Engineer: The target is argininosuccinate lyase from Xanthomonadales, possibly just one domain: MRTVLLALSLFALPAVSHAYSFTITNSSSSRITGVEVSEDGRSWGYFDIGRGIPAGTSTEVVWDSSTDDSGCEWQVRATFADESVSDPTSFDFCEEDLEIEFDD

The starting binder is an antibody Fv: VH: QVQLVQSGAEVKKPGSSVKVSCKASGYTFDVPLMHWVRQAPGQGLEWMGWIDPYDGNTQYNEKFKGRVTITADKSTSTAYMELSSLRSEDTAVYYCARLGFDSTYWGQGTTVTVSS VL: DIQMTQSPSSLSASVGDRVTITCKASQNVNKQLAWYQQKPGKAPKSLISSASTLQSGVPSRFSGSGSGTDFTLTISSLQPEDFATYFCQQHRGGIYTFGQGTKVEIK

Co-folded model of the target and the binder:
């Protein structure tokens, strides 16, 4: 079972709302095929990650404008090509340059 | 375990093409990207491009766009790099590489010499 | 294109010295930066990923720091096996760019 082990945010600059985008780093051994977010852990929305995120790569993920008034705290989980799913983990999406890393 | 085994050294004339192969073993070939990186004698590393073997998508260094073609054959777990219109400054060691964050693997290198 | 400039191009140091190598990106690369070590006749070896993450099997005397455009590789106490050429490499946007390298030589 894969989990999110680290969220790296070195630039904790003040932000009033979530940033336009954030970075996902796939440090796992499997392709990421889905990325989901939830404010309450019950309703889950999906990011458009196109072709998916190959192992050993990073990509920028852009928030849908329908979320512009949403809060900063969201749970994130990823689905992988090997059918595993990461445990949901909360992040502060109002931080600039947020990077979320998935590993084995 | 993970091995990247490249084809042998080549001597080429200016204006010709070279195609270098890289056979991968010890991992699922279409999960990570495969990169090509070259190093001219006494010089630094130069990224040429990558292929995603999952679907054949490629990205190239703009310097080589139009001369480089990277391909992959999933059935043989083999990636290829073809460089056309060779010049003397293309003399280098060419590496295939799996450039991951936690684990990085390089082929043994293929020396390509371009001389008249 | 993002250019990566390393400083210095070469340096001479003695065993036990603290060695610092810097890498500057022409644009913000967040933390998408790696450090490699290369010895003559060999393929490069990964040292640091994500600016500061030490790779498995790499001695703790190696460390990386920085984000954005300014990055540093530090060797806290240089050992005989550390005489090599060091490269930084950024990968933001799926474009990979190496610095020109820093050769560390014995004094």
């Amino acid at each position: 079972m894969r989990t999110v082990l680290l969220a790296l945010s070195l630039f904790a600059l003040p932000a009033v709302s979530h940033a336009y985008s954030f970075t996902i780093t796939n440090s796992s051994s499997s392709r990421i095929t889905g990325v989901e977010v939830s404010e309450d852990g019950r309703s889950w929305g999906y990011f458009d990650i196109g072709r998916g995120i190959p192992a050993g790569t990073s990509t920028e993920v852009v928030w849908d404008s329908s979320t512009d008034d949403s809060g900063c705290e969201w749970q994130v989980r990823a689905t992988f090509a090997d059918e595993s799913v990461s445990d949901p983990t909360s992040f502060d999406f109002c931080e600039e340059d947020l990077e979320i890393e998935f590993d084995d | 375990q993970v091995q990247l085994v490249q084809s042998g050294a080549e001597v080429k004339k200016p204006g010709s093409s070279v195609k270098v192969s890289c056979k991968a073993s010890g991992y699922t070939f279409d999960v990570p990207l495969m990169h090509w990186v070259r190093q001219a004698p006494g010089q630094g590393l130069e990224w040429m491009g990558w292929i995603d073997p999952y679907d054949g998508n490629t990205q190239y260094n703009e310097k080589f766009k139009g001369r480089v073609t990277i391909t992959a054959d999933k059935s043989t777990s083999t990636a290829y790099m073809e460089l056309s219109s060779l010049r003397s400054e293309d003399t280098a060691v060419y590496y295939c590489a799996r450039l991951g964050f936690d684990s990085t693997y390089w082929g043994q290198g293929t020396t390509v010499t371009v001389s008249s | 294109d993002i250019q990566m400039t390393q400083s210095p191009s070469s340096l001479s140091a003695s065993v036990g010295d603290r060695v610092t190598i810097t890498c500057k990106a022409s644009q913000n690369v967040n933390k998408q930066l790696a450090w490699y070590q290369q010895k003559p006749g060999k393929a490069p070896k990964s040292l640091i990923s994500s600016a500061s993450t030490l790779q498995s099997g790499v001695p703790s005397r190696f460390s990386g720091s920085g984000s954005g455009t300014d990055f540093t590789l530090t060797i806290s106490s240089l050992q005989p096996e550390d005489f090599a050429t060091y490269f930084c490499q950024q990968h933001r946007g799926g474009i990979y760019t190496f610095g020109q390298g820093t050769k560390v030589e014995i004094k």

Where do they meet?

Analyst: Along target strands and neighboring loops. I number each chain sequentially, with H: for heavy and L: for light. H:Asp52 and H:Asp55 form salt bridges with target Arg31 and Arg51, H:Phe101 lies against Thr25, Gly56 and Thr57, and L:Gln32 hydrogen-bonds to Ser58. All structures and binding effects here are computed predictions, not laboratory measurements.

Engineer: What's the effect of H:D55V + H:G100E + L:N30R + L:Q32T on binding?

Analyst: Negative, as predicted. No reliable pose emerges. Valine cannot keep the salt bridge to target Arg51, and the shorter threonine may not reach Ser58, but four simultaneous edits leave the cause open.

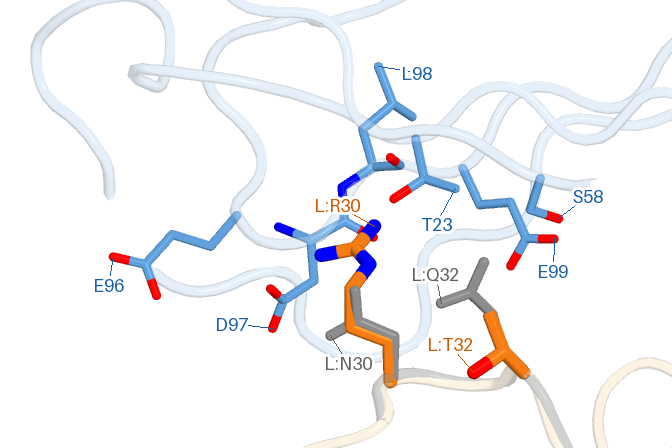
L:N30R + L:Q32T overlaid on the earlier pose, with old side chains gray, new ones orange, and target residues, including Thr23, Ser58 and Asp97, blue. Throughout, dashed lines are the polar contacts of just the one model drawn; the discussion ignores those that don't recur across predictions.

Engineer: How would you classify L:R92Y?

Analyst: Detrimental to predicted affinity. The CDR-L3 arginine only grazes target Glu60, yet tyrosine leaves the pose uncertain. So faint a contact explains little.

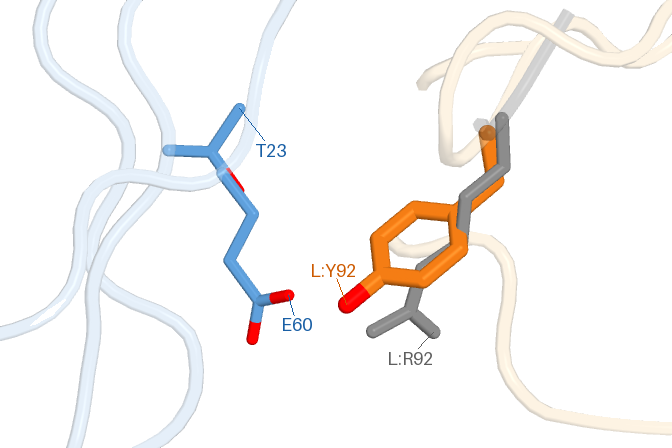
L:R92Y with target Thr23 and Glu60.

Engineer: Does it bind better with H:V31Y + H:P32V + L:Q32R?

Analyst: Yes, better in the prediction, so this becomes the baseline. In CDR-H1, H:Val31 rested on target Ser30 alone. The larger tyrosine also covers Arg31 and Ala81, and its backbone hydrogen-bonds to Ala55. H:Val32 brushes Ala55 as proline did, while L:Arg32 hydrogen-bonds to Thr23 instead of Ser58. Broader packing plausibly helps, though the credit is shared.

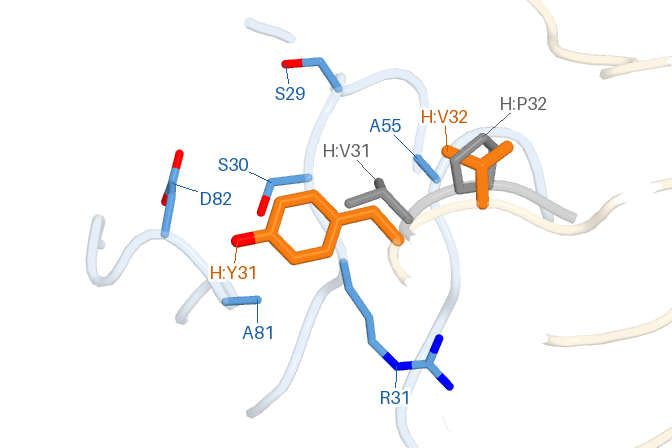
H:V31Y + H:P32V with target Ser30, Arg31, Ala55 and Ala81.

Engineer: What does H:D52E + H:D55W do to binding strength?

Analyst: Predicted strength drops sharply, with no dependable pose. Both CDR-H2 aspartates pair with target arginines. One edit lengthens the acid and the other substitutes a bulky neutral ring, so both salt bridges may suffer.

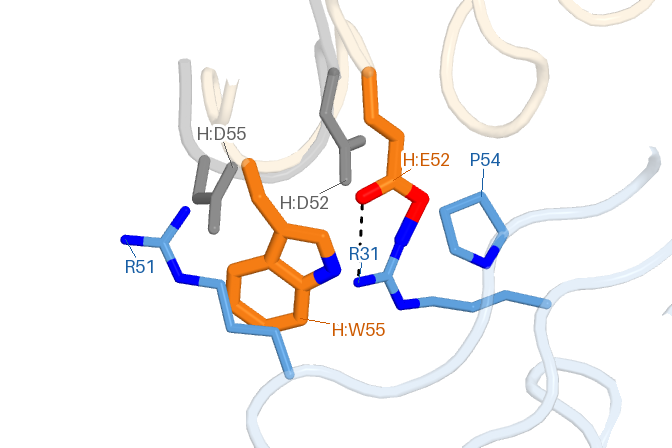
H:D52E + H:D55W with target Arg31, Arg51 and Pro54.

Engineer: Is H:D30Q + H:Y31I + H:N57E tighter or looser than the baseline?

Analyst: Much looser, as modelled, and its placement is uncertain. H:Asp30 only skims target Arg31 and H:Asn57 leans on Arg51. Losing the broad H:Tyr31 ring is a plausible cause, but it isn't isolated.

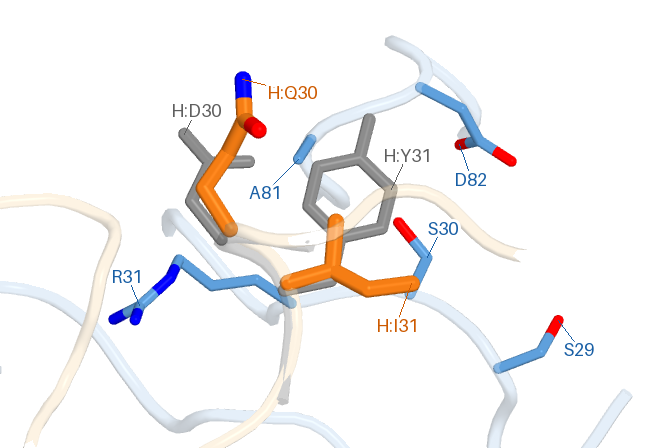
H:Y31I + H:D30Q with target Ser30, Arg31 and Ala81.

Engineer: What's the effect of H:Y31E alone?

Analyst: Strongly negative in the prediction, leaving no convincing pose. Although glutamate could attract target Arg31, this baseline apparently depends on the ring spanning Ser30, Arg31 and Ala81.

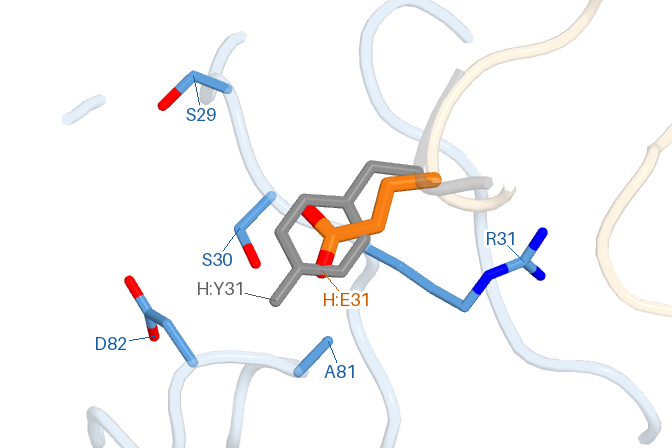
H:Y31E with target Ser30, Arg31 and Ala81.

Engineer: Classify H:D30Y + H:N57S + H:F101L.

Analyst: Highly detrimental to computed affinity. H:Phe101, in CDR-H3, covers target Thr25 through Ser27, Gly56 and Thr57. The other edits alter contacts with Arg31 and Arg51. Without a trustworthy pose, I can't apportion blame.

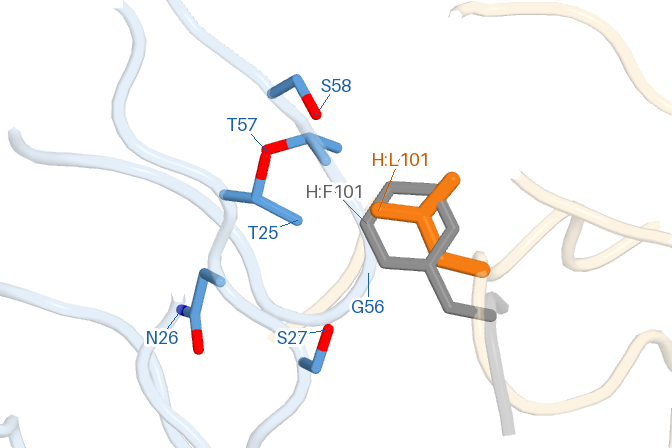
H:F101L with target Thr25, Ser27, Gly56 and Thr57.

Engineer: Does H:D30E + H:Y54R + H:D55S bind better?

Analyst: No, it is predicted far worse and has no settled pose. H:Tyr54 lies against target Arg31, where another arginine could be repelled, and serine removes the charge pairing with Arg51.

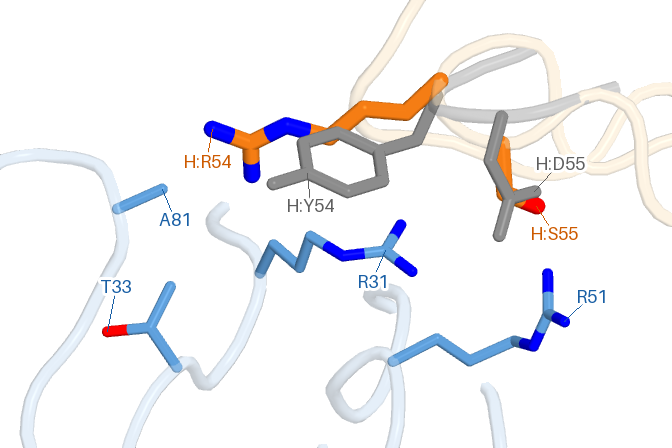
H:Y54R + H:D55S overlaid on the earlier pose, with target Arg31 and Arg51.

Engineer: What's the impact of H:Y54F + H:F101N?

Analyst: Predicted binding strength is essentially unaffected, so the baseline stays. H:Phe54 still rests on target Arg31, suggesting the hydroxyl is dispensable. H:Asn101 gives up broad packing but contacts Gly56 and gains a backbone hydrogen bond to it, which may compensate.

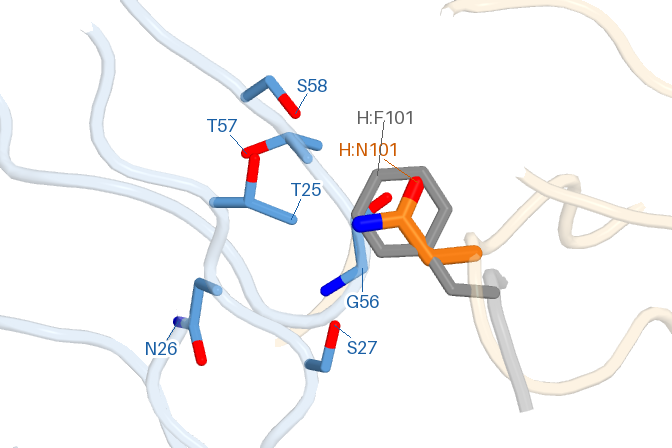
H:F101N with target Thr25, Gly56 and Thr57.

Engineer: Is H:N57D + H:F101G + L:H91Q + L:G93S tighter or looser?

Analyst: Tighter by prediction, and all four edits enter the baseline. H:Asp57 turns packing against target Arg51 into a salt bridge. H:Gly101 and L:Ser93 make no lasting contact, and L:Gln91 now grazes Ser58. Elsewhere, the H:Asp30 backbone hydrogen-bonds to Arg31, and L:Arg32 to Ser58. Better charge pairing may contribute, and the ring at H:101 appears expendable.

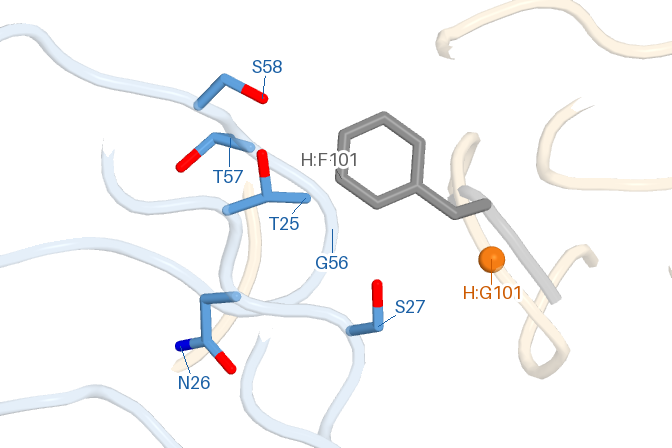
H:F101G with target Thr25, Gly56 and Thr57.

Engineer: What's the effect of H:D30G + H:D55G?

Analyst: Neutral, as computed, so neither is kept. The hydrogen bond from H:30 to target Arg31 uses the backbone and survives. H:Asp55 now merely rests against Arg51, and glycine loses most of that contact, perhaps cheaply because H:Asp57 supplies the charge.

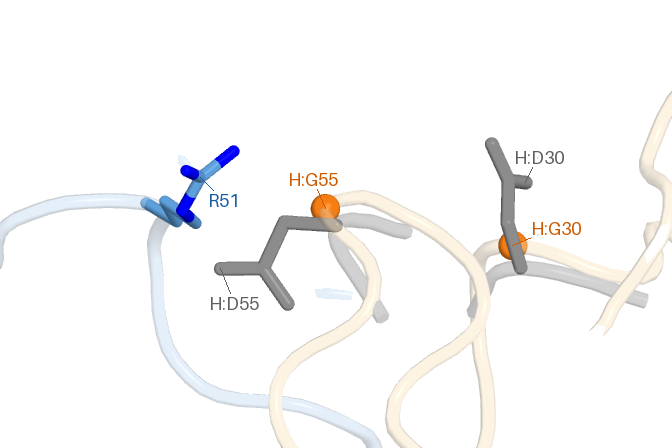
H:D30G + H:D55G with target Arg51.

Engineer: How would you classify H:D52E alone?

Analyst: Severely detrimental to predicted affinity, with no credible pose. H:Asp52 now bridges both target Arg31 and Arg51. Glutamate keeps the charge but adds a methylene, so this spot probably demands precise reach.

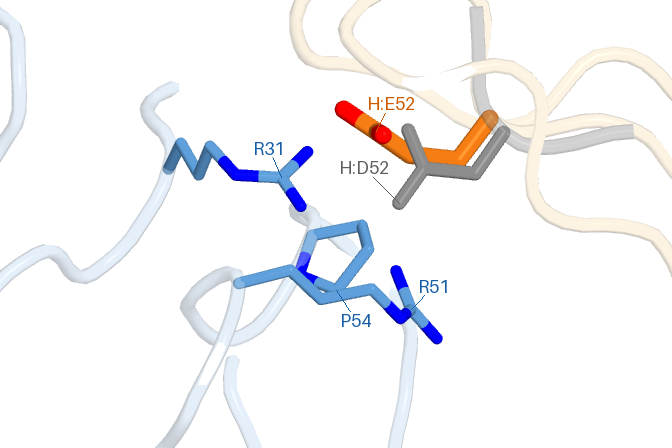
H:D52E overlaid on the earlier pose, with target Arg31, Arg51 and Pro54.

Engineer: Is binding better with H:Y31G + H:V32T + H:D55N + L:R32W?

Analyst: No, far worse in the prediction, and the pose is unresolved. Glycine removes the H:Tyr31 ring, while tryptophan replaces the CDR-L1 arginine that lies on target Thr25 and hydrogen-bonds to Ser58. Either could matter, as could the milder edits near Ala55 and Arg51.

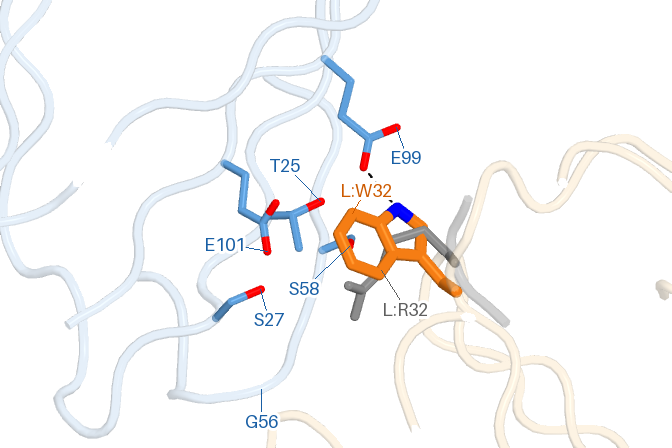
L:R32W with target Thr25, Ser58 and Glu99.

Engineer: What does H:Y31E + H:L99P + L:R92K + L:Y96S do to binding strength?

Analyst: It is predicted to stay about level, so the baseline stands. This time H:Glu31 hydrogen-bonds to target Ser30 and retains the Arg31, Ala81 and Ala55 contacts. H:Pro99 and L:Lys92 touch only lightly, and L:Ser96 loses faint contacts with Gly56 and Thr57. H:Val32 settles onto Ala55, and H:Gly101 gains a backbone hydrogen bond to Ser28. Tolerance for glutamate at H:31 seems to depend on the surrounding sequence.

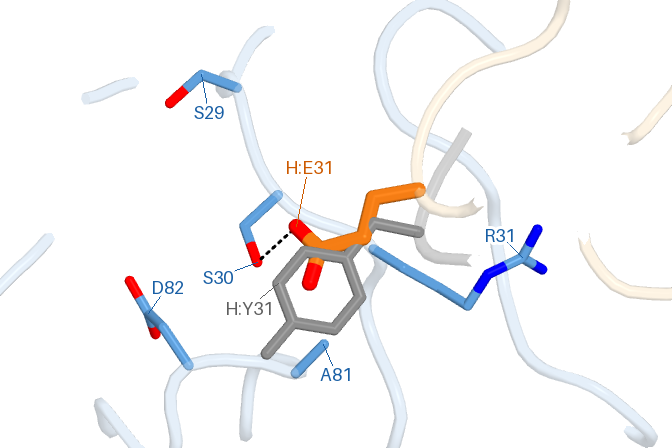
H:Y31E with target Ser30, Arg31 and Ala81.

Engineer: Is L:R92L tighter or looser?

Analyst: Neither. Expected affinity roughly matches the baseline, which stays. Both side chains just brush target Ser58, so charge at L:92 looks unnecessary here. L:Arg32 trades its Ser58 hydrogen bond for a salt bridge with Glu99.

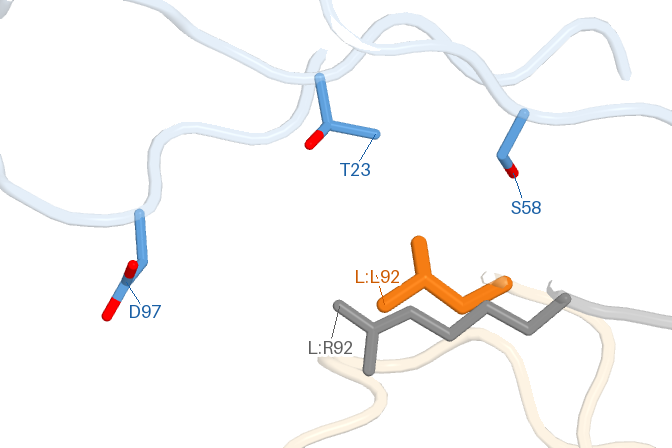
L:R92L with target Thr23, Ser58 and Asp97.

Engineer: What's the effect of H:T104S?

Analyst: Positive, as predicted, making it the baseline. Neither residue steadily touches the target. H:Val32 gains packing on target Ala55, but H:Asp102 approaches the similarly charged Glu101 and Asp103. The contacts don't clearly explain the gain, which may arise indirectly through CDR-H3 shape.

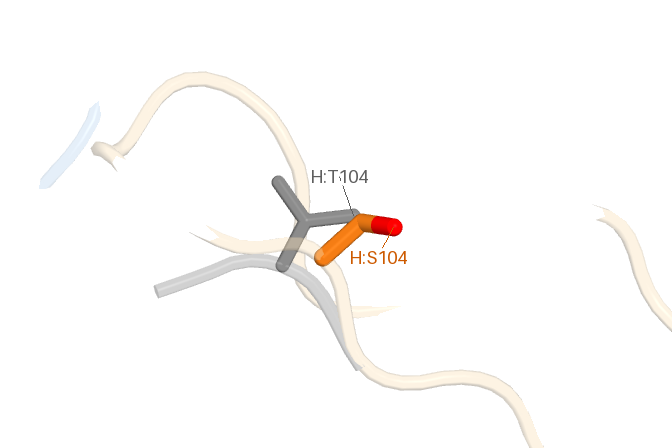
H:T104S with the old binder overlaid on the new pose and no target residue near enough to draw.

Engineer: Classify H:L33A + L:I95L.

Analyst: Enhancing, by prediction, and both are kept. H:Leu33 lay against target Pro54 and Thr57. Alanine retains Pro54 and adds a backbone hydrogen bond to Ala55, while H:Trp50 takes over Thr57 and H:Asp52 meets Pro54. L:Arg32 gains packing on Glu99 but loses a hydrogen bond to Gly56, and H:Asp57 loses its Arg51 salt bridge. A smaller side chain may let the loop sit closer, though an indirect contribution from L:Leu95, which has no stable target contact, remains possible.

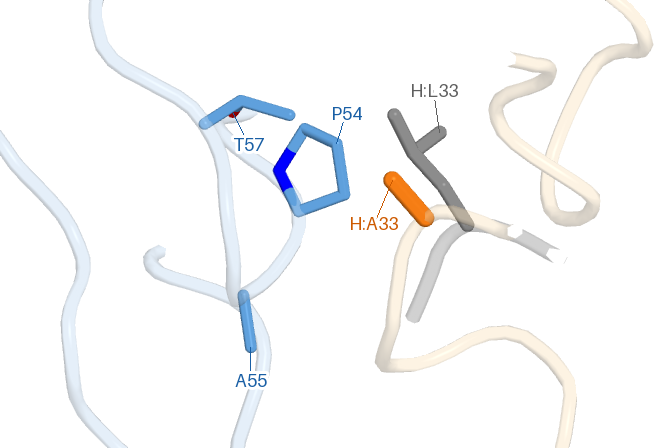
H:L33A with target Pro54, Ala55 and Thr57.

Engineer: Which design is best overall?

Analyst: That one. It is predicted to bind far better than the start, with moderate confidence in the interface. It carries H:V31Y + H:P32V + H:L33A + H:N57D + H:F101G + H:T104S + L:Q32R + L:H91Q + L:G93S + L:I95L: VH: QVQLVQSGAEVKKPGSSVKVSCKASGYTFDYVAMHWVRQAPGQGLEWMGWIDPYDGDTQYNEKFKGRVTITADKSTSTAYMELSSLRSEDTAVYYCARLGGDSSYWGQGTTVTVSS VL: DIQMTQSPSSLSASVGDRVTITCKASQNVNKRLAWYQQKPGKAPKSLISSASTLQSGVPSRFSGSGSGTDFTLTISSLQPEDFATYFCQQQRSGLYTFGQGTKVEIK

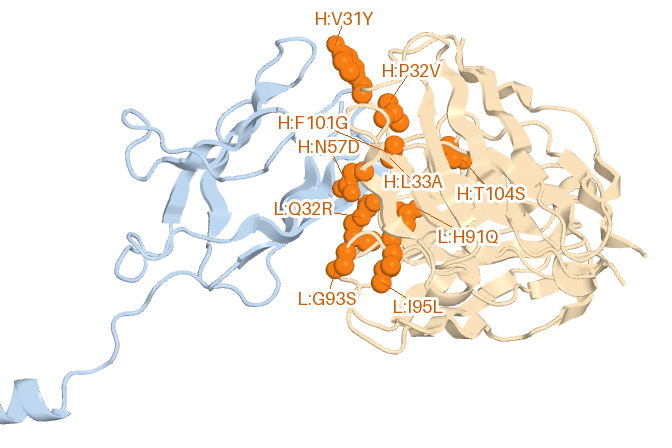
The final complex, with the target pale blue, the binder pale orange, and side chains that differ from the start as orange spheres.

Engineer: So what does this target want from a binder?

Analyst: The predictions favor acids and aromatic rings facing target Arg31 and Arg51: aspartate specifically at H:52, a ring at H:54, and an acid nearby at H:55 or H:57. They favor tyrosine at H:31, covering Ser30, Arg31 and Ala81, and a small residue at H:33, with both backbones hydrogen-bonding to Ala55. On the acidic side, the best model pairs L:Arg32 with target Glu99 and L:Arg92 with Asp97, although leucine at L:92 is tolerated on an earlier baseline. H:101 needs no bulk.

They argue against lengthening H:Asp52, putting tyrosine at L:92 and, less certainly, placing positive charge at H:54. Replacing H:Tyr31 is risky, since glutamate holds up in only one of its two settings.